The target was a Bacillaceae protein of the GNAT acetyltransferase family: MYSYIALVSMKVVGVIGGAMKDGSTEIYVLYVDSLYRYLGIGSKLLAALTEQQVAEGAKEQWVSVQEGNQLGIPFYEARGFIYKQKNMTETETSERQVSLRYYRKNLIGVQYRAMLRRNGLN

The starting binder was a nanobody: DVQLQASGGGSVQAGGSLRLSCVASQNISLFLSMGWYRQVPGSQRERVALIGNLVTILAGSVEGRFTISRDNAKNSIYLQMNNLKPEDSAVYYCRAIGREFYWGQGTQVTVSS

In silico complex, binder last:
């Protein structure tokens, strides 16, 4: 299990967490305070987790996103995640939950391209 | 070209504190980021902390115990390590990211139970 937090002026404003699942890596949580969203914090958190996972030998990342998540789906798609399948589960109250499974590969190339783009922002 | 010199390692009992320093040979405000990694023999390096101009990233395993800071005037970053645990024992490396990746030589931290 790896997690990273983001701070601005000593205030925690974001978190990411992930772990190994069935020989590949899984992102379990990514949250960024809405007041700080335009600072690229989500991308920085994802890059930090991805670097650690690649160092541990990961070749791909997976994430489950709630169906209809208007912020999460575009975020992951913009970073090279591809839709794979829909999962349905029932809670102990028989409530149906639908999640969308996304994944991406070529993680070393993703990290390298992200680093190159940072110099172009100056 | 760019040299990073880490210091401040040593031996300490569990619950103790240490402060690591990393001095760069160039103006650190020109780097995209700097940070601390740690490694135990036989394992890959683990990211501990990253500091940029506005945002700091910290490993969840050290939250509440470690603080990374930056002093541009001294071309230095620091890692204040409090409430140290035996699992924090490692060689700690300073890294800078600019046009290239730059690594310092490590400083050993040993925490006795």
């Amino acid at each position: 299990m790896y997690s990273y937090i983001a701070l601005v002026s000593m205030k925690v404003v974001g978190v990411i967490g992930g772990a190994m699942k069935d020989g590949s890596t899984e992102i379990y949580v990514l949250y960024v305070d809405s007041l700080y969203r335009y600072l690229g914090i989500g991308s920085k958190l994802l890059a930090a987790l991805t670097e650690q996972q690649v160092a541990e030998g990961a070749k791909e990342q997976w994430v489950s996103v709630q169906e209809g998540n208007q912020l999460g789906i575009p975020f992951y798609e913009a970073r090279g995640f591809i839709y794979k399948q829909k999962n349905m589960t029932e809670t102990e109250t028989s409530e149906r939950q639908v999640s969308l499974r996304y994944y991406r590969k070529n993680l070393i190339g993703v990290q390298y391209r992200a680093m190159l783009r940072r110099n172009g922002l100056n | 070209d760019v040299q990073l010199q880490a210091s401040g390692g040593g031996s300490v009992q569990a619950g103790g504190s240490l402060r690591l320093s990393c001095v760069a040979s160039q103006n650190i405000s020109l780097f995209l980021s700097m940070g601390w990694y740690r490694q135990v023999p036989g394992s890959q390096r683990e990211r501990v902390a990253l500091i940029g101009n506005l945002v700091t990233i910290l490993a969840g395993s050290v939250e509440g115990r470690f603080t990374i800071s930056r002093d541009n005037a001294k071309n230095s970053i620091y890692l204040q390590m409090n409430n140290l645990k035996p699992e924090d024992s490692a060689v700690y490396y300073c890294r800078a990211i600019g046009r290239e990746f730059y690594w310092g030589q490590g400083t050993q931290v040993t925490v006795s139970s």

The site spanned a target strand from Ser3 to Val8, a helical face from Ile41 to Ala55, and a patch around Arg118. The nanobody's CDR2 and adjoining framework paired with the strand, while its Tyr37, Arg47 and Arg95 gathered around target Glu51.

Nothing here was measured experimentally; all structures and binding effects are computational predictions. Residues are numbered sequentially along each chain, without antibody numbering. Every mutation was in the binder, made on the best design so far, the incumbent.

## Design 1: Position 32

Leu32Phe replaced a CDR1 leucine that rested against target Arg118. Predicted binding was improved, and this became the incumbent. The phenylalanine had no steady partner on the target, so the contacts did not explain the gain.

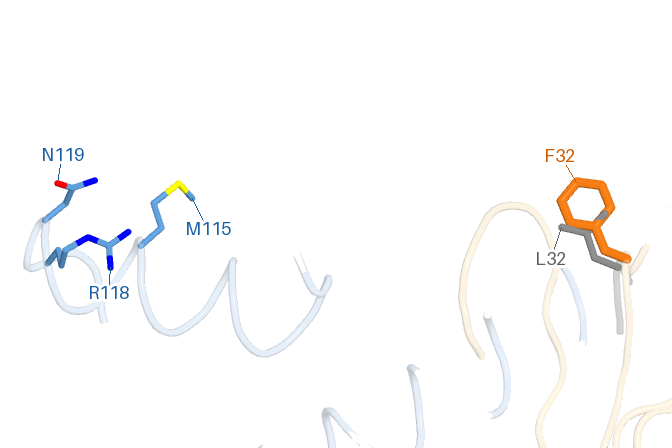
Leu32Phe near target Met115, Arg118 and Asn119, with the old side chain gray, the new one orange and the target's residues blue. The close-ups each come from a single predicted structure, whose polar contacts are dashed; a bond that most other predictions lack is treated as absent in the text.

## Design 2: Positions 54, 55, 57 and 58

Leu54Tyr/Val55Ile/Ile57Val/Leu58Lys rewrote much of CDR2. Leu54 had grazed target Leu7, Val8 and Leu39; Val55 met Ile41 and Lys44; Ile57 lay against Tyr4, Ala6, Lys44 and Leu45; and Leu58 paired with the Ile5 backbone.

The calculation disfavored it. The nanobody adopted another pose, with Tyr54 and Ile55 beside target Ala48 and Glu51 and Lys58 disengaged. Losing that strand pairing probably outweighed the new contacts.

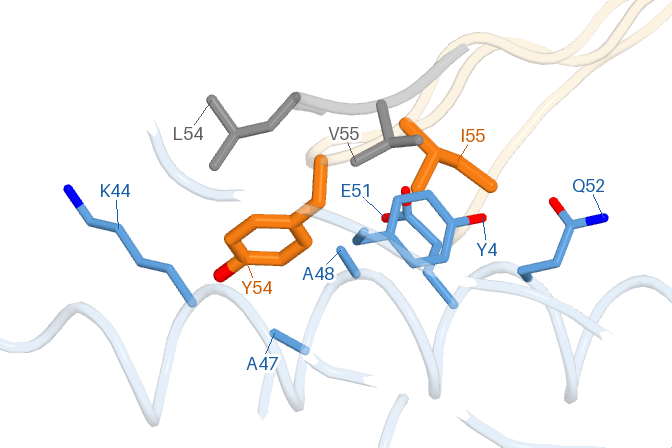
Val55Ile and Leu54Tyr near target Tyr4, Ala48, Glu51 and Gln52, with the old binder laid onto the new pose.

## Design 3: Positions 30, 54, 56 and 100

In Leu30Asn/Leu54Pro/Thr56Ile/Glu100Gly, the main contact at stake was Thr56, which packed against target Leu7 and hydrogen-bonded to its backbone. Leu54 touched lightly, and Leu30 and Glu100 had no steady partners.

Predicted binding was far weaker. No reliable pose emerged, and no single mutation could be blamed.

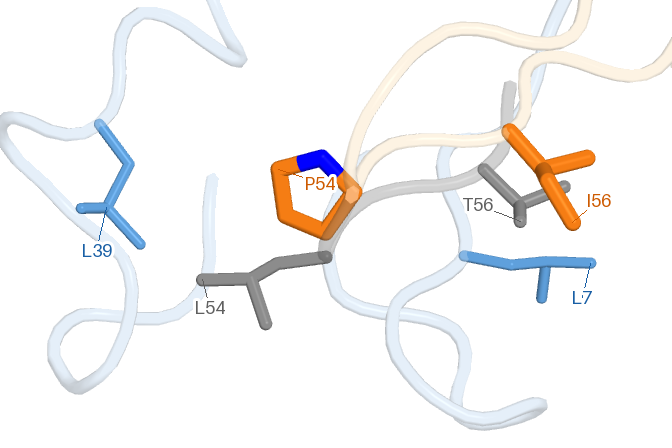
Thr56Ile and Leu54Pro with target Leu7 and Leu39.

## Design 4: Positions 29 and 57

Ser29Arg/Ile57Glu introduced charges at a disengaged serine and at the isoleucine nestled among target Tyr4, Ala6, Lys44 and Leu45.

This design was strongly disfavored by the calculation. The pose changed, with Glu57 hydrogen-bonding to target Tyr36 and Arg29 finding no steady partner. A carboxylate is costly to remove from water, which may have made the original, largely nonpolar pocket unsuitable.

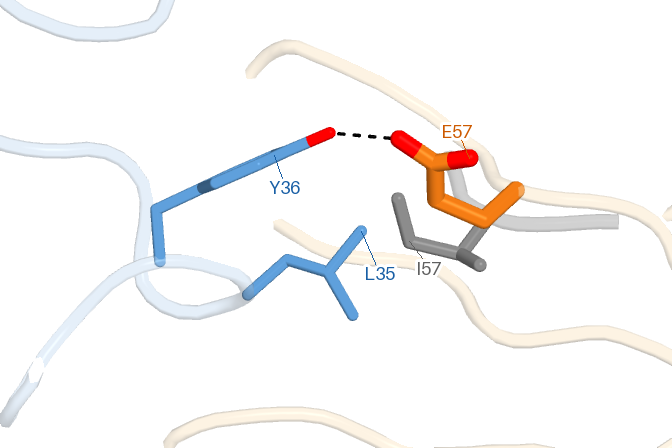
Ile57Glu near target Leu35 and Tyr36, with the old binder laid onto the new pose.

## Design 5: Positions 55 and 58

Val55Leu/Leu58Tyr enlarged the valine that met target Ile41 and Lys44, and the leucine that lay over Ile5 and Leu7.

Predicted binding was sharply reduced. The complex could not be modelled with confidence; perhaps the extra bulk crowded the paired strands.

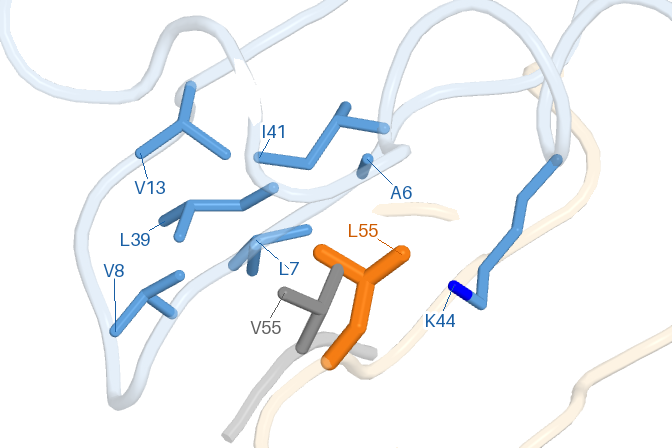
Val55Leu among target Ala6, Leu7, Val8, Ile41 and Lys44.

## Design 6: Positions 54 and 56

Leu54Ala/Thr56Leu trimmed a leucine that only brushed the target and replaced the threonine paired with target Leu7.

Predicted binding was much weaker. Yet Leu56 kept both the backbone bond and the packing, Ala54 still grazed the strand, and new contacts appeared, including binder Phe32 against target Asn119. The contacts did not account for the loss.

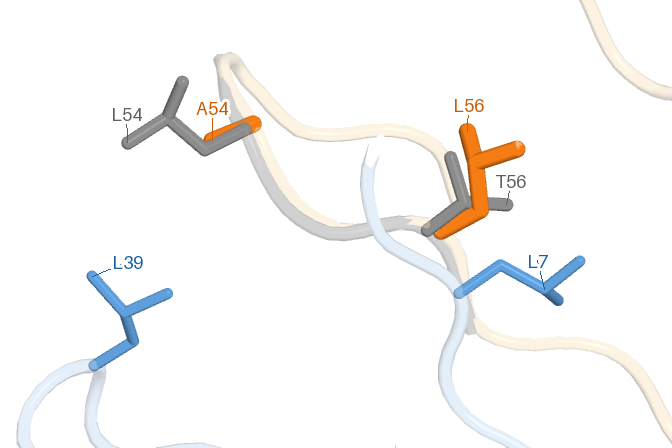
Thr56Leu and Leu54Ala beside target Leu7 and Leu39.

## Design 7: Positions 54, 55, 58 and 95

Leu54Phe/Val55Tyr/Leu58Met/Arg95Thr changed the lightly touching Leu54, the valine against target Ile41 and Lys44, the leucine along target Ile5, and the arginine salt-bridged to target Glu51.

The calculation strongly disfavored the combination and gave no dependable pose. An aromatic ring in valine's place might have been too large, but nothing isolated that effect.

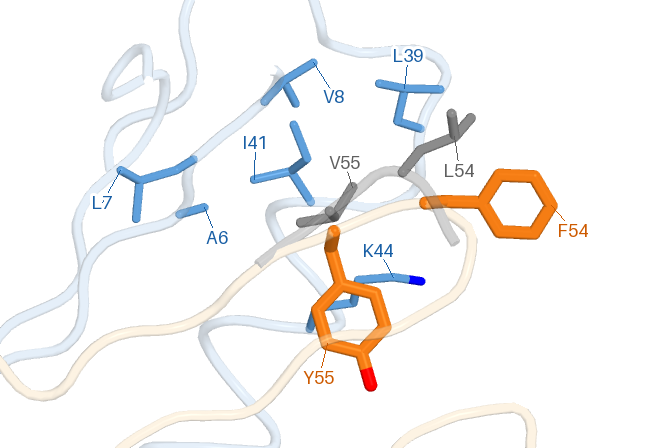
Val55Tyr and Leu54Phe near target Val8, Leu39, Ile41 and Lys44, laid onto the earlier design's pose.

## Design 8: Positions 54 and 95

Leu54Trp/Arg95Lys put an indole where leucine had skimmed target Leu7, Val8 and Leu39, and swapped the cation bridging to target Glu51.

Predicted binding fell steeply, with no convincing pose. Since lysine preserved the charge, tryptophan's bulk was a plausible cause, though unproven.

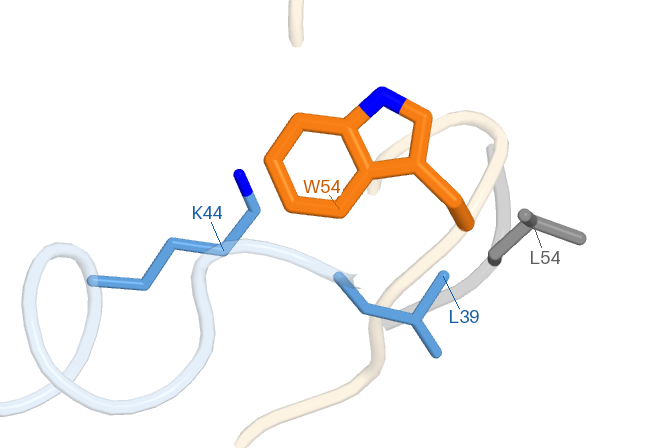
Leu54Trp near target Leu39 and Lys44, laid onto the earlier design's pose.

## Design 9: Positions 52 and 56

Gly52Asp/Thr56Ile added a carboxylate where glycine had no steady contact and replaced the threonine alongside target Leu7.

Predicted binding was stronger, and both mutations were carried forward. Asp52 formed a salt bridge with target Lys44, Ile56 maintained the backbone bond and packing at Leu7, and binder Phe32 reached target Asn119. Charge pairing may have helped, as may a nonpolar, beta-branched residue suited to a strand; their shares could not be separated.

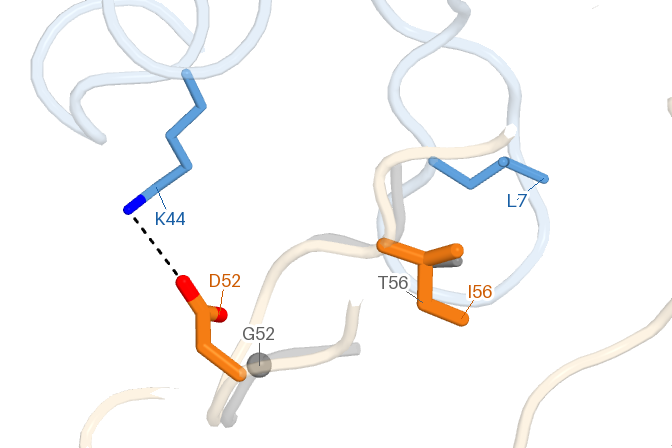
Thr56Ile and Gly52Asp with target Leu7 and Lys44.

## Design 10: Position 100

Glu100Gly removed a CDR3 side chain with no steady target contact. Predicted binding was essentially unchanged, and the incumbent stayed. Glycine was equally disengaged, suggesting that this position contributed little.

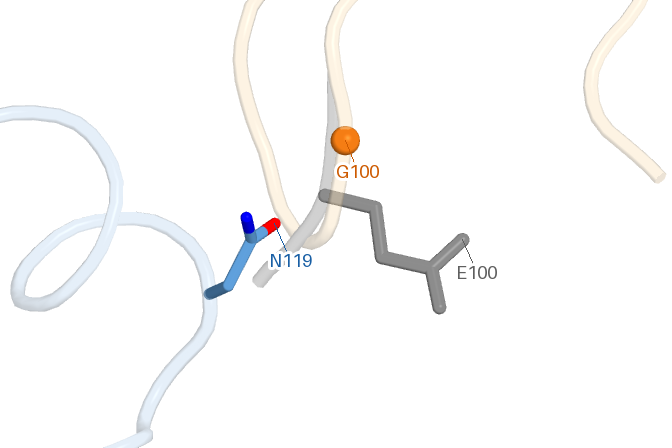
Glu100Gly near target Asn119.

## Design 11: Positions 33, 55, 97 and 99

Ser33Asp/Val55Gly/Ile97Val/Arg99Leu removed the side chain lying against target Ile41 and Lys44. The other old residues, Ser33, Ile97 and Arg99, had only grazed target Arg118, Asn119 and Leu121, respectively.

The design was heavily disfavored by the calculation, and its placement was uncertain. Glycine could have left a cavity and loosened CDR2, although the other mutations may have contributed.

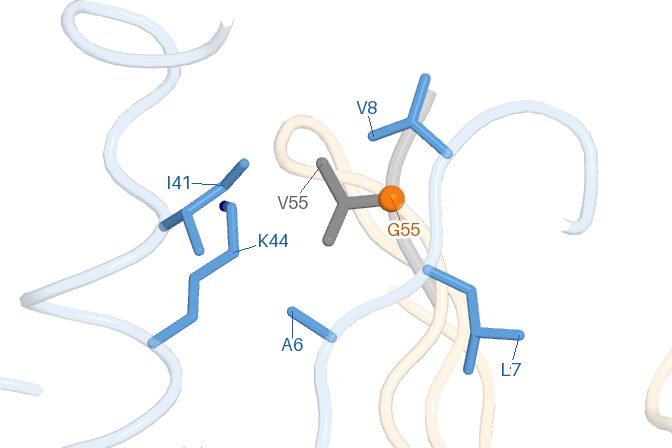
Val55Gly near target Val8, Ile41 and Lys44, laid onto the earlier design's pose.

## Design 12: Positions 32, 54, 56 and 57

Phe32Leu/Leu54Ile/Ile56Thr/Ile57Leu reverted the residues against target Asn119 and Leu7, and exchanged isomers at the peripheral Leu54 and the pocket-filling Ile57.

Predicted binding was about the same, so none was kept. Leu32 met target Arg118 and Asn119. Thr56 retained its backbone bond without the packing, and Leu57 held target Ala6, Lys44 and Leu45 but lost Tyr4. Binder Val55 gained target Ala6 and Leu7, possibly compensating.

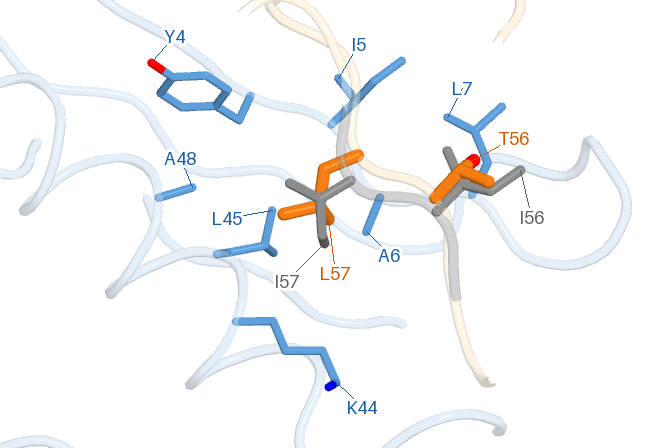
Ile57Leu and Ile56Thr with target Tyr4, Ala6, Leu7, Lys44 and Leu45.

## Design 13: Positions 32, 54, 95 and 100

Phe32Lys/Leu54Pro/Arg95Asn/Glu100Gly replaced the ring against target Asn119, the leucine skimming target Leu7 to Ser9, the arginine bridging to target Glu51, and the disengaged glutamate.

The calculation favored it, and all four mutations entered the incumbent. Pro54 and Val55 now packed against target Leu39, and binder Arg47 gained a backbone hydrogen bond to target Tyr4 while leaving Ala48. Asn95 and Gly100 had no steady partners, and Lys32 sat near the like charge of target Lys44.

Proline may have settled CDR2 enough to offset the lost salt bridge, but it was not tested alone. It had also appeared in design 3, so context evidently mattered.

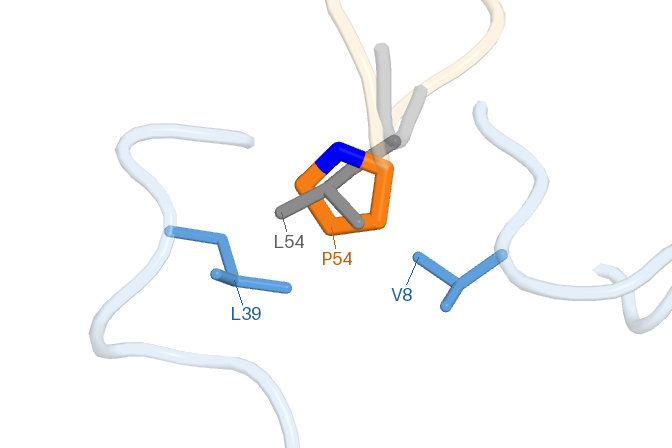
Leu54Pro beside target Val8 and Leu39.

## Design 14: Position 100

Gly100Ser added a small polar side chain where glycine had no steady partner. Predicted binding barely moved, and glycine stayed. Serine found no partner either, consistent with a tolerant position outside the interface.

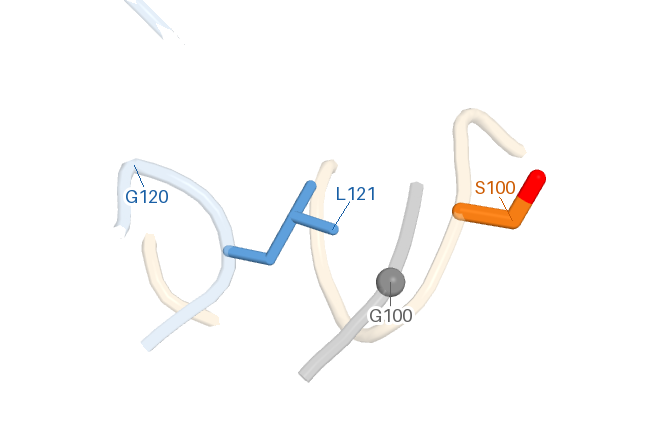
Gly100Ser near target Gly120 and Leu121.

## Design 15: Positions 52, 55, 57 and 97

Asp52Tyr/Val55Ile/Ile57Tyr/Ile97Asp altered the aspartate bridging to target Lys44, the valine against Leu39, Ile41 and Lys44, the isoleucine in the Tyr4 pocket, and a disengaged CDR3 residue.

Predicted binding was reduced. The pose shifted: Tyr52 touched target Lys44 without a salt bridge, Ile55 met Val8 and Ile41, Tyr57 lost Tyr4, and binder Tyr37 let go of Glu51. Larger CDR2 residues may have displaced the nanobody, a cost that Asp97's new salt bridge to target Arg117 apparently did not repay.

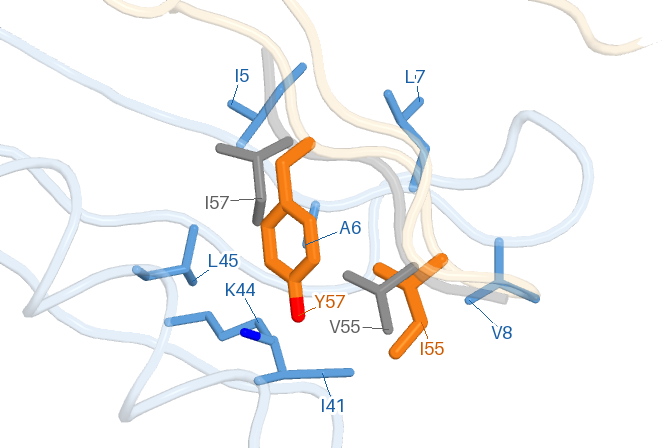
Ile57Tyr and Val55Ile with target Ala6, Val8, Ile41, Lys44 and Leu45.

## Design 16: Positions 52 and 57

Asp52Glu/Ile57Val lengthened the acid paired with target Lys44 and shortened the residue among target Tyr4, Ala6, Lys44 and Leu45.

Predicted binding was effectively unchanged, and the incumbent stood. Glu52 preserved the salt bridge, while Val57 packed only against Tyr4. Binder Lys32 no longer lay near target Lys44, and relief of that repulsion might have balanced the thinner packing.

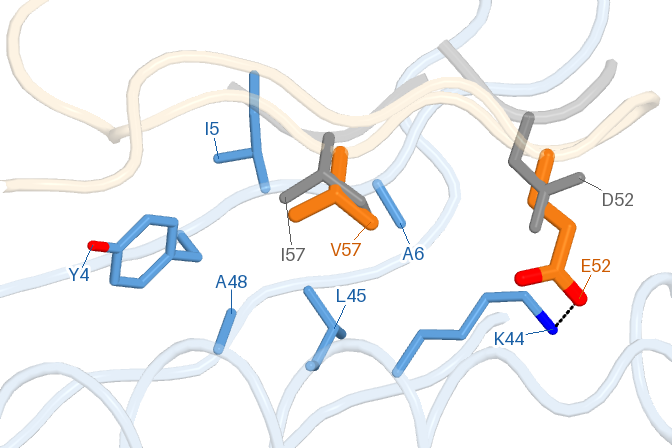
Ile57Val and Asp52Glu with target Tyr4, Ala6, Lys44 and Leu45.

## Design 17: Position 101

Phe101Tyr added a hydroxyl to the ring resting on target Arg118 and Asn119. The calculation showed no clear preference, so phenylalanine remained. Tyrosine only brushed those residues and Leu116, suggesting that close packing at this edge mattered little.

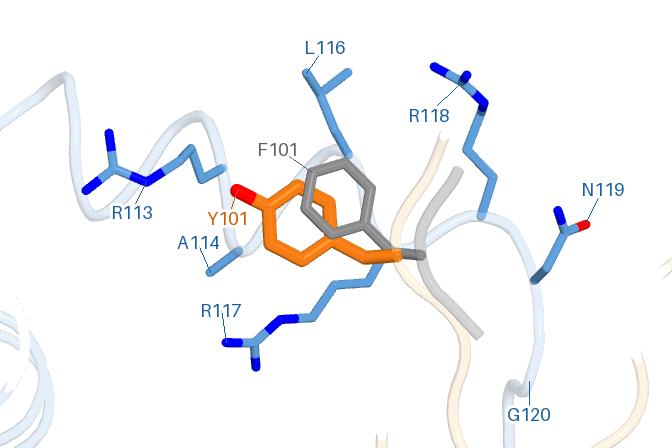
Phe101Tyr near target Leu116, Arg118 and Asn119.

## Design 18: Positions 57 and 101

Ile57Arg/Phe101Trp placed a cation in the pocket formed by target Tyr4, Ala6, Lys44 and Leu45, and enlarged the ring against Arg118 and Asn119.

Predicted binding was far weaker, and no trustworthy pose was found. Burying arginine beside target Lys44 was the likelier problem, echoing the charge in design 4, though neither was tested alone.

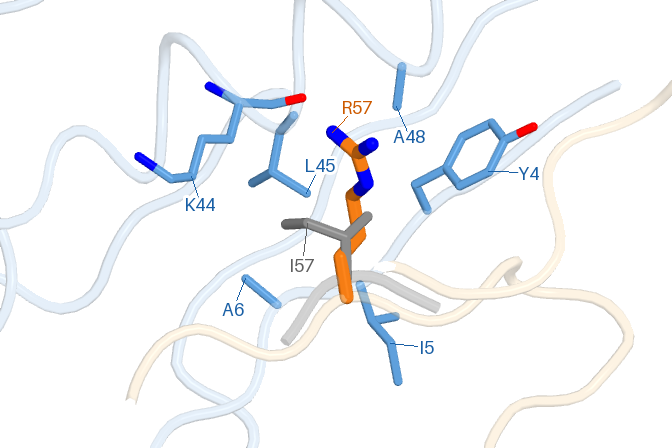
Ile57Arg among target Tyr4, Ala6, Lys44 and Leu45, laid onto the earlier design's pose.

## What the predictions favored

Design 13 was the overall best, carrying Leu32Lys/Gly52Asp/Leu54Pro/Thr56Ile/Arg95Asn/Glu100Gly. Its interface was modelled confidently, and its predicted binding was far stronger than the starting nanobody's.

Its sequence was: DVQLQASGGGSVQAGGSLRLSCVASQNISLFKSMGWYRQVPGSQRERVALIDNPVIILAGSVEGRFTISRDNAKNSIYLQMNNLKPEDSAVYYCNAIGRGFYWGQGTQVTVSS

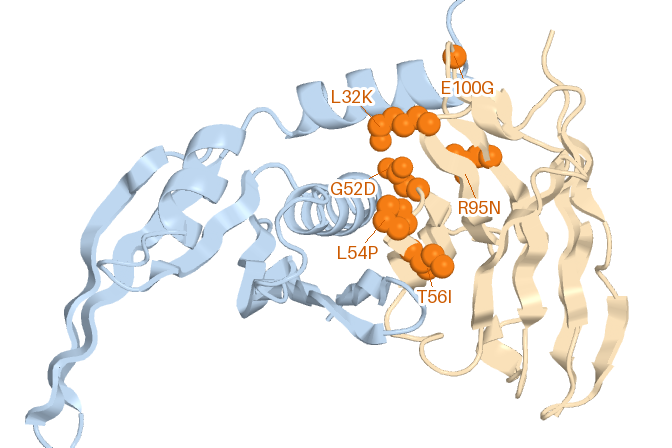
The final complex, with the target pale blue, the binder pale orange and the side chains that differ from the start as orange spheres.

The predictions favored a binder that extended the target's sheet, with positions 56, 58 and 60 hydrogen-bonded to the backbones of target Leu7, Ile5 and Ser3. Along that stretch they favored compact side chains: proline at 54 against target Leu39, valine at 55 against Ile41, isoleucine or threonine at 56, a medium aliphatic residue at 57 between strand and helix, and leucine at 58.

Around this core, the favored arrangement had an acid at binder position 52 facing target Lys44, and framework Tyr37 and Arg47 engaging target Glu51. The Arg95 salt bridge was dispensable in the best design, and positions 100 and 101 tolerated the single substitutions tried.

The changes to avoid, going by these predictions, were a charge at 57, aromatic bulk at 54, 55, 57 or 58, and departures from Val55 or Leu58. Each came with other mutations, so these warnings remained inferences.